# Exploring a minibinder for an anti-sigma factor antagonist

The target is an anti-sigma factor antagonist from Lachnospiraceae.

Target sequence: MEYELNGVNLIVHLPGELDHHSVRTLPQDIELLFGEYEIRRIIFDFSAVTFMDSSGIGAVLGRYKRMCERDGDITLYGMNRRTRKLLEMAGVGKLAAMYEKKEEALKR

Starting binder: MSKEEIKKILEELKELLEKLKEEKKDPDEAFKEYLKFIVLKVGDDDEYMERFMEKAGSFPDLLTRYFVNDDPSALEEILEILDEFA

A model of the two together, with the target as the first chain:
């Protein structure tokens, strides 16, 4: 899992499998980055994601709480058709805007 | 998260959903308010969030039964499911 800073945006490049193992350190990594950078938005890059389970989705969506505490938000981009459908069924799109492209996620 | 914490959260959720129904809130907006409430209250509890996401497909139908079909048992079913995750 790779992290990229772009202004006040933290871009999280998710791995191909979004599950309990891959998200294990996500909360701690993000908290360390909050300590070093001013972050107002987390942008989750789903471009590589081909599998996700409830642990992976839950960990990502749980960051919504933390960002609300910081007066920030979460956006997503790059989902394939199946991944987008799963996230929409879970209601994620009601809390986090879902875009096709990185540029759209950065602009909002 | 303790059993006492979840019981208090669920009492607050019940009040929210009853208020939204009295206000005749649009069902899609009610679903958003529901999801936002849950995630803001329990989003730091990774195990609870995992269990919540495992059942995420059940809640849209239950919320429709409650808000559109005026079925009060749907609210009790929502609360029972959420209580089981604690």
């Amino acid at each position: 899992m790779e992290y990229e800073l772009n202004g006040v945006n933290l871009i999280v490049h998710l791995p191909g499998e979004l599950d309990h193992h891959s998200v294990r350190t996500l909360p701690q990594d993000i908290e360390l980055l909050f300590g070093e950078y001013e972050i107002r938005r987390i942008i989750f890059d789903f471009s590589a994601v081909t599998f996700m389970d409830s642990s992976g989705i839950g960990a990502v969506l749980g960051r919504y709480k933390r960002m609300c505490e910081r007066d920030g938000d979460i956006t997503l981009y790059g989902m394939n058709r199946r991944t987008r459908k799963l996230l929409e069924m879970a209601g994620v799109g009601k809390l986090a805007a879902m875009y096709e492209k990185k540029e759209e996620a950065l602009k909002r | 998260m303790s059993k006492e914490e979840i019981k208090k959260i669920l009492e607050e959720l019940k009040e929210l959903l009853e208020k939204l129904k009295e206000e005749k809130k649009d069902p899609d907006e009610a679903f958003k308010e529901y999801l936002k409430f849950i995630v803001l209250k329990v989003g730091d509890d990774d195990e609870y969030m995992e269990r919540f996401m495992e059942k995420a497909g059940s809640f849209p139908d239950l919320l429709t039964r409650y808000f559109v079909n005026d079925d009060p048992s749907a609210l009790e079913e929502i609360l029972e499911i959420l209580d089981e995750f604690a």

All structures here are predicted, and every binding outcome is computed from them rather than measured.

## 1. Lys32Leu/Leu35Ile/Glu50Asn

How does this mutant bind compared with the starting design?

Result: Far more weakly, by prediction.

In the starting design, Lys32 on helix 2 rests against the target's Lys94, and Leu35 against its Gly91 and Leu95. On helix 3, Glu50 hydrogen-bonds to the target's Ser55. The mutant has no reliable bound structure, so the blame cannot be divided, and the starting design stays.

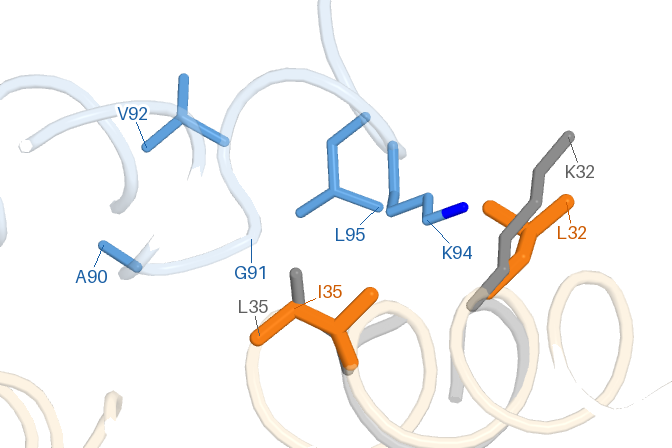
Leu35Ile and Lys32Leu near the target's Gly91, Lys94 and Leu95, with old side chains gray, new ones orange and target residues blue. Here and below, any dashes link polar atoms that lie close in one sampled model; the text counts only contacts that most of the models share.

## 2. Met53Val

Would Met53Val make the complex more or less stable?

Result: Less stable, the prediction says.

Met53, on helix 3, reaches the target's Ser54, Ile57 and Leu61. The shorter valine keeps the first two but misses Leu61, and helix 2 loses contacts with the target's Gly91, Lys94 and Leu95. Those combined losses may explain the setback in this design.

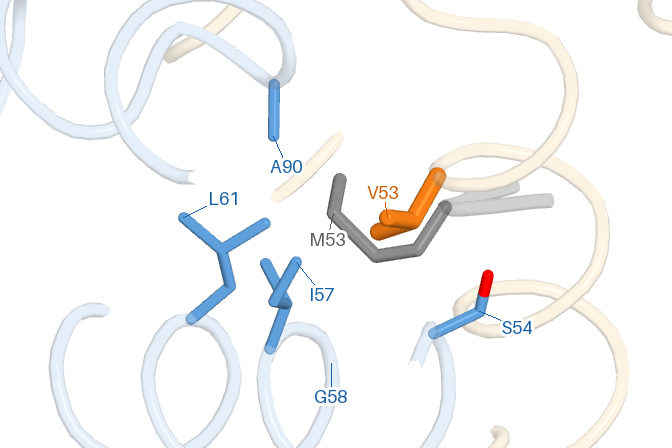
Met53Val beside the target's Ser54, Ile57 and Leu61.

## 3. Leu40Asn

What affinity change is expected from Leu40Asn?

Result: A large decrease.

Leu40, on helix 2, lies against the target's Tyr64 and Cys68, and with asparagine there the binder cannot be placed with confidence. The two side chains are similar in size, so the likely problem is a polar amide on a patch that suits hydrocarbon.

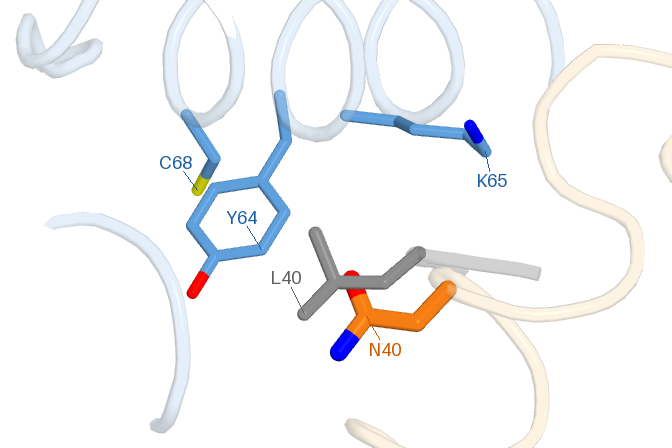
Leu40Asn with the target's Tyr64, Lys65 and Cys68.

## 4. Leu35Gly

How does Leu35Gly rate as a change to binding?

Result: Very harmful, according to the prediction.

Leu35 covers the target's Gly91 and Leu95. Glycine removes that side chain altogether, and no convincing complex emerges. Lost hydrophobic packing is a likely cause, though glycine's flexibility could also weaken helix 2.

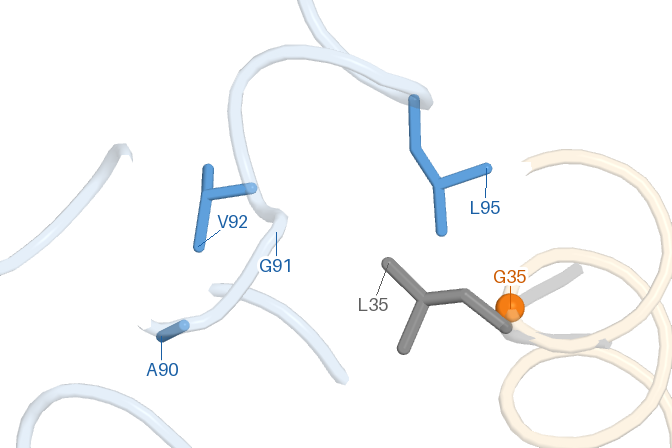
Leu35Gly laid onto the earlier design's pose, near the target's Gly91 and Leu95.

## 5. Ala56Ser/Pro60Leu

How tightly does this mutant bind next to the starting design?

Result: More tightly, as modelled.

On helix 3, Ala56 sits against the target's Ala90, while Pro60 grazes its Met89. Afterward, Ser56 only brushes those two residues and Leu60 has no consistent partner, so contacts do not explain the gain. Replacing proline may steady the helix, but neither mutation is tested alone. Both enter the best design so far.

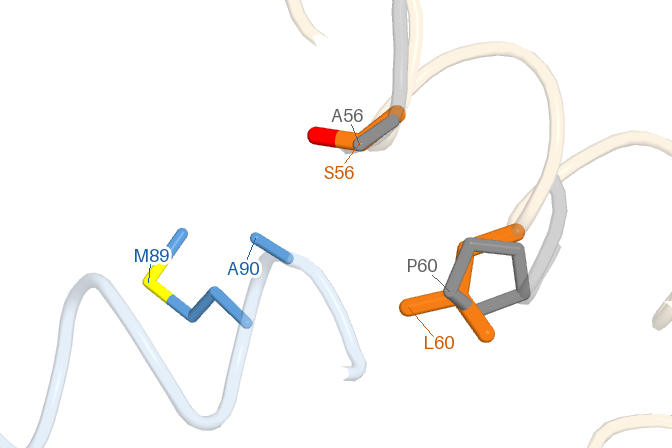
Ala56Ser/Pro60Leu near the target's Met89 and Ala90.

## 6. Asp28Ala/Lys32His/Val39Tyr

Does the complex gain or lose stability with these mutations?

Result: It is predicted to lose a great deal.

Asp28 and Lys32 lie by the target's Lys94, while Val39, farther along helix 2, nestles among its Leu61, Tyr64 and Leu95. The mutant's placement is uncertain. Tyrosine may be too bulky for valine's space, although the other two mutations could contribute.

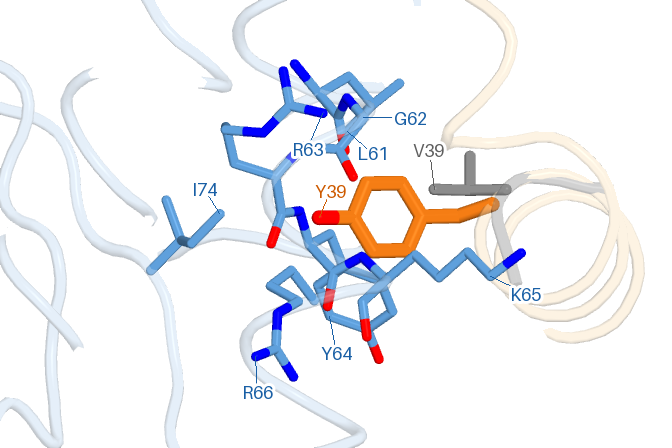
Val39Tyr laid onto the earlier design's pose, near the target's Leu61, Tyr64 and Lys65.

## 7. Phe85Ile

What should Phe85Ile do to affinity?

Result: An increase is expected.

Position 85 is on helix 4, and neither side chain makes lasting contact with the target. Any benefit is presumably indirect, perhaps through the binder's own packing. Ile85 joins Ser56 and Leu60 in the best design so far.

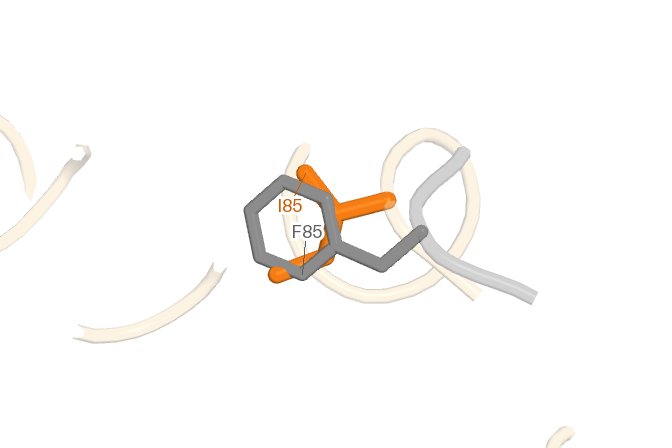
Phe85Ile, with no target residue close enough to be drawn.

## 8. Phe31Leu/Lys32Arg

Is this pair likely to help or harm binding?

Result: Harm it, the model suggests.

Both helix 2 positions touch the target's Lys94 before and after, and Arg32 adds a hydrogen bond to that residue's backbone. The contacts do not account for the decline, and an extra hydrogen bond evidently guarantees nothing.

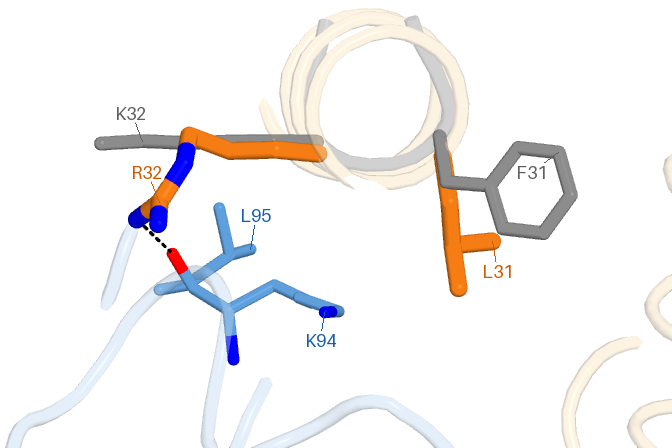
Phe31Leu/Lys32Arg beside the target's Lys94 and Leu95.

## 9. Lys32Arg/Glu50Met/Glu54Gln

How does this mutant compare with the best design so far?

Result: It is predicted to bind much more weakly.

Arg32 again bonds to the backbone of the target's Lys94, and Gln54 keeps glutamate's contact with the target's Ser54. Met50 gains a backbone hydrogen bond to that serine, but cannot reproduce Glu50's bond to the target's Ser55. The binder's Lys36 also leaves the target's Tyr64. Losing the Ser55 bond is one plausible cause among several.

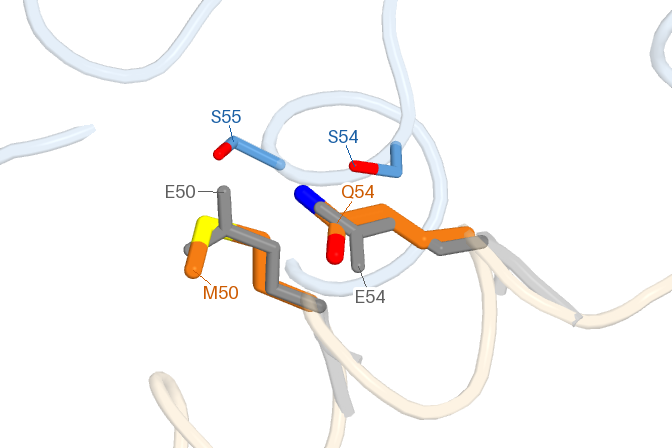
Glu50Met and Glu54Gln near the target's Ser54 and Ser55.

## 10. Phe31Leu

With only Phe31Leu, is the complex more or less stable?

Result: Less stable, as computed.

Leucine touches the target's Lys94 just as phenylalanine does, so the contacts offer no clear reason. This mutation is enough by itself to cause a decline, which means Arg32 need not be responsible for the one in mutant 8.

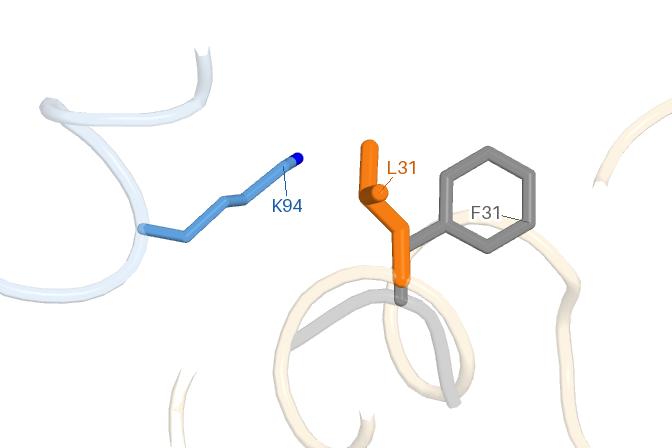
Phe31Leu beside the target's Lys94.

## 11. Glu15Pro/Asp46Glu/Glu54Asp

Which way is affinity expected to move with these mutations?

Result: Upward.

Asp46, on helix 3, hardly reaches the target's Pro27 and Arg63. Glutamate, one carbon longer, settles against the proline and forms a salt bridge with the arginine. Meanwhile, the shorter Asp54 only skims the target's Ser54, and position 15, on helix 1, stays clear of the interface. The salt bridge is the most appealing explanation, though it is not isolated. All three mutations enter the best design so far.

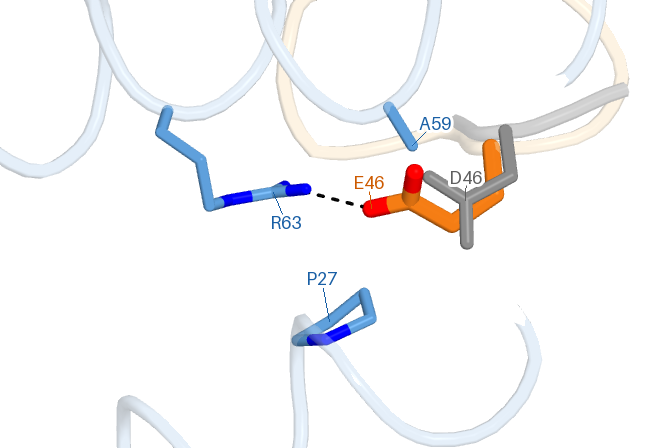
Asp46Glu with the target's Pro27, Ala59 and Arg63.

## 12. Phe31Gly/Glu50Ala

How does this pair rate for binding?

Result: Harmful, going by the prediction.

Gly31 keeps only a trace of phenylalanine's contact with the target's Lys94. Ala50 still touches the target's Ser55 and makes a backbone hydrogen bond to its Ser54, but the bond to Ser55 is gone. The binder's Asp44 also ends up near the target's Glu69, where like charges could repel. Any of these may contribute.

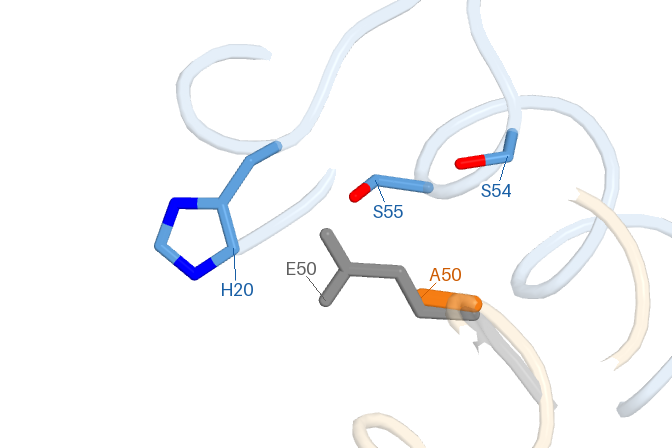
Glu50Ala near the target's His20, Ser54 and Ser55.

## 13. Met53Gln/Leu60Glu

Does this mutant hold the target more tightly or more weakly?

Result: Far more weakly, in the model.

Gln53 touches the same target residues as methionine, Ser54, Ile57 and Leu61, but brings a polar amide to the two hydrophobic ones. Position 60 just grazes the target's Met89 either way. On helix 2, Val39 and Leu40 gain the target's Lys65, while contacts with its Tyr64 and Leu95 are lost. Burying the amide may be costly, though Glu60 could share the blame.

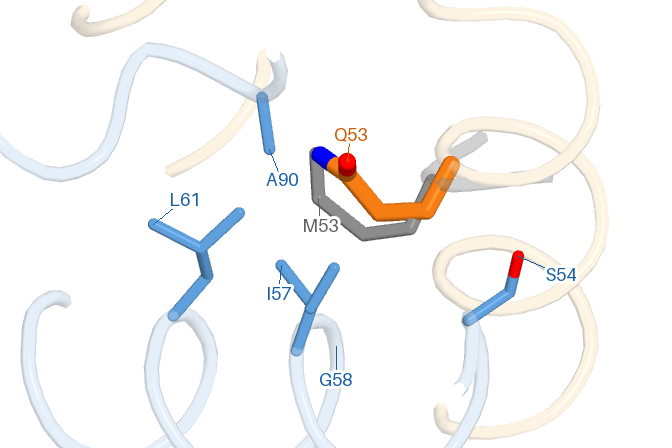
Met53Gln beside the target's Ser54, Ile57 and Leu61.

## 14. Leu35Ile/Glu50Gln

Would these mutations leave the complex more or less stable?

Result: Much less stable, by prediction.

Ile35 keeps the target's Leu95 but trades its Gly91 for Lys94, perhaps because isoleucine branches closer to the backbone. Gln50 makes a backbone hydrogen bond to the target's Ser54 and loses the bond to its Ser55. The binder's Glu46 also loses its salt bridge, and new hydrogen bonds from Leu40 and Asp54 do not compensate. Even conservative swaps can apparently unsettle distant contacts.

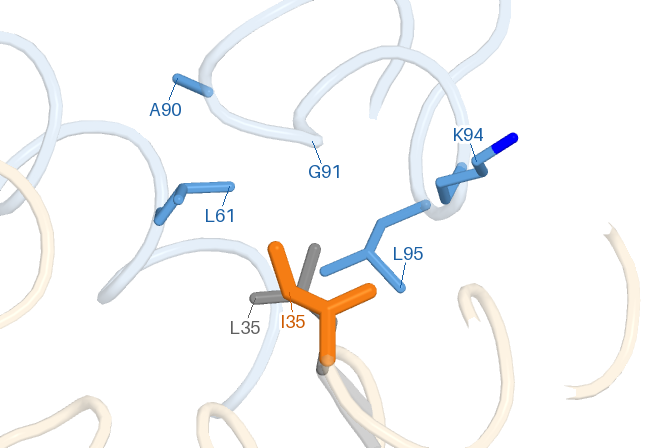
Leu35Ile near the target's Gly91, Lys94 and Leu95.

## 15. Lys41Ile

What is the expected effect of Lys41Ile on affinity?

Result: A steep decrease.

This helix 2 position has only marginal contact with the target's Lys65, before and after. Elsewhere, the binder's Asp28 and Phe31 gain contacts, while Lys36 and Val39 lose the target's Tyr64 and Val39 also loses its Leu95. The mutation may reseat the helix, though its own contacts do not show why.

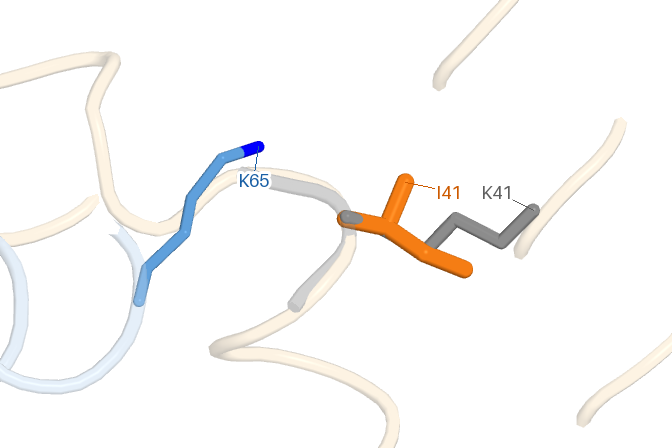
Lys41Ile near the target's Lys65.

## 16. Phe31Gly/Phe52Leu

How should this pair be rated for binding?

Result: Most likely neutral, as modelled.

Gly31 again nearly lets go of the target's Lys94, and the binder's Lys36 loses the target's Leu95. Position 52, on helix 3, has no regular target partner as either residue. The ring at position 31 thus seems dispensable, at least alongside Leu52, which makes Glu50Ala the stronger suspect in mutant 12. Neither mutation is kept.

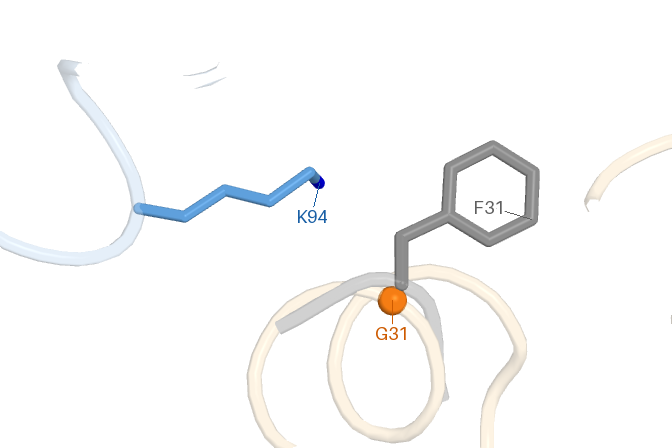
Phe31Gly beside the target's Lys94.

## 17. Met53Val

How does Met53Val bind when made in the best design so far?

Result: About as tightly as that design, the prediction indicates.

As in mutant 2, valine keeps the target's Ser54 and Ile57 and misses its Leu61. This time the binder's Val39 and Leu40 both pick up the target's Lys65, with Leu40 adding a backbone hydrogen bond, which may offset contacts lost at its Tyr64 and Leu95. The cost of a shorter side chain here seems to depend on the rest of the binder. Met53 stays.

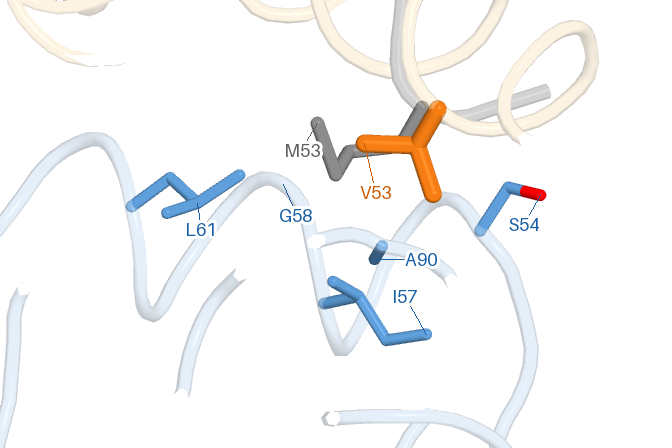
Met53Val with the target's Ser54, Ile57 and Leu61.

## The final design

The best design overall is mutant 11, which carries Glu15Pro/Asp46Glu/Glu54Asp/Ala56Ser/Pro60Leu/Phe85Ile. It is predicted to bind far better than the starting design, with a confidently modelled interface.

Final sequence: MSKEEIKKILEELKPLLEKLKEEKKDPDEAFKEYLKFIVLKVGDDEEYMERFMDKSGSFLDLLTRYFVNDDPSALEEILEILDEIA

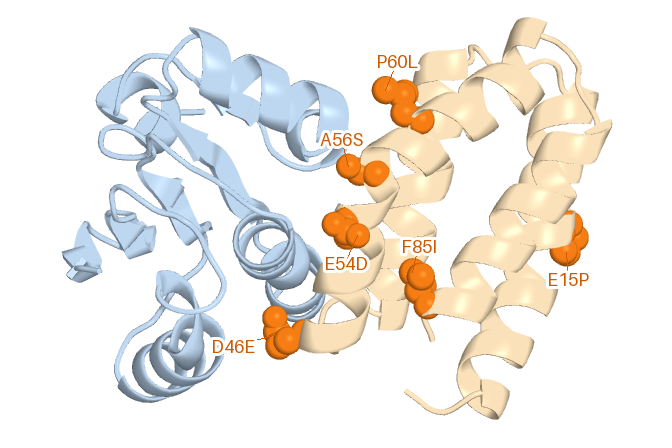
The final complex, with the target pale blue, the binder pale orange and side chains that differ from the start as orange spheres.

## What this target wants

The predictions favor a hydrophobic center supplied by helices 2 and 3. On helix 2, that means Leu35 against the target's Gly91 and Leu95, Leu40 against its Tyr64 and Cys68, and probably a compact Val39 between them. On helix 3, Met49 covers the target's Gly58 and Leu61, and Met53 its Ile57 and Leu61. Valine at 53 is tolerated in one background but never improves the prediction.

Around that center, the favored design places acidic side chains opposite polar partners: Asp28 with the target's Lys94, Asp44 with its Lys65, Glu46 with its Arg63 and Glu50 with its Ser55. Every mutant that replaces Glu50 fares worse, although each carries other mutations too.

The predictions argue most clearly against glycine at 35, asparagine at 40, isoleucine at 41 and, less severely, leucine at 31. Isoleucine at 35, tyrosine at 39 and glutamine at 53 are suspect, but appear only in combinations. Overall, the predictions favor preserving the hydrophobic center and Glu50 while exploring the rim and positions away from the target.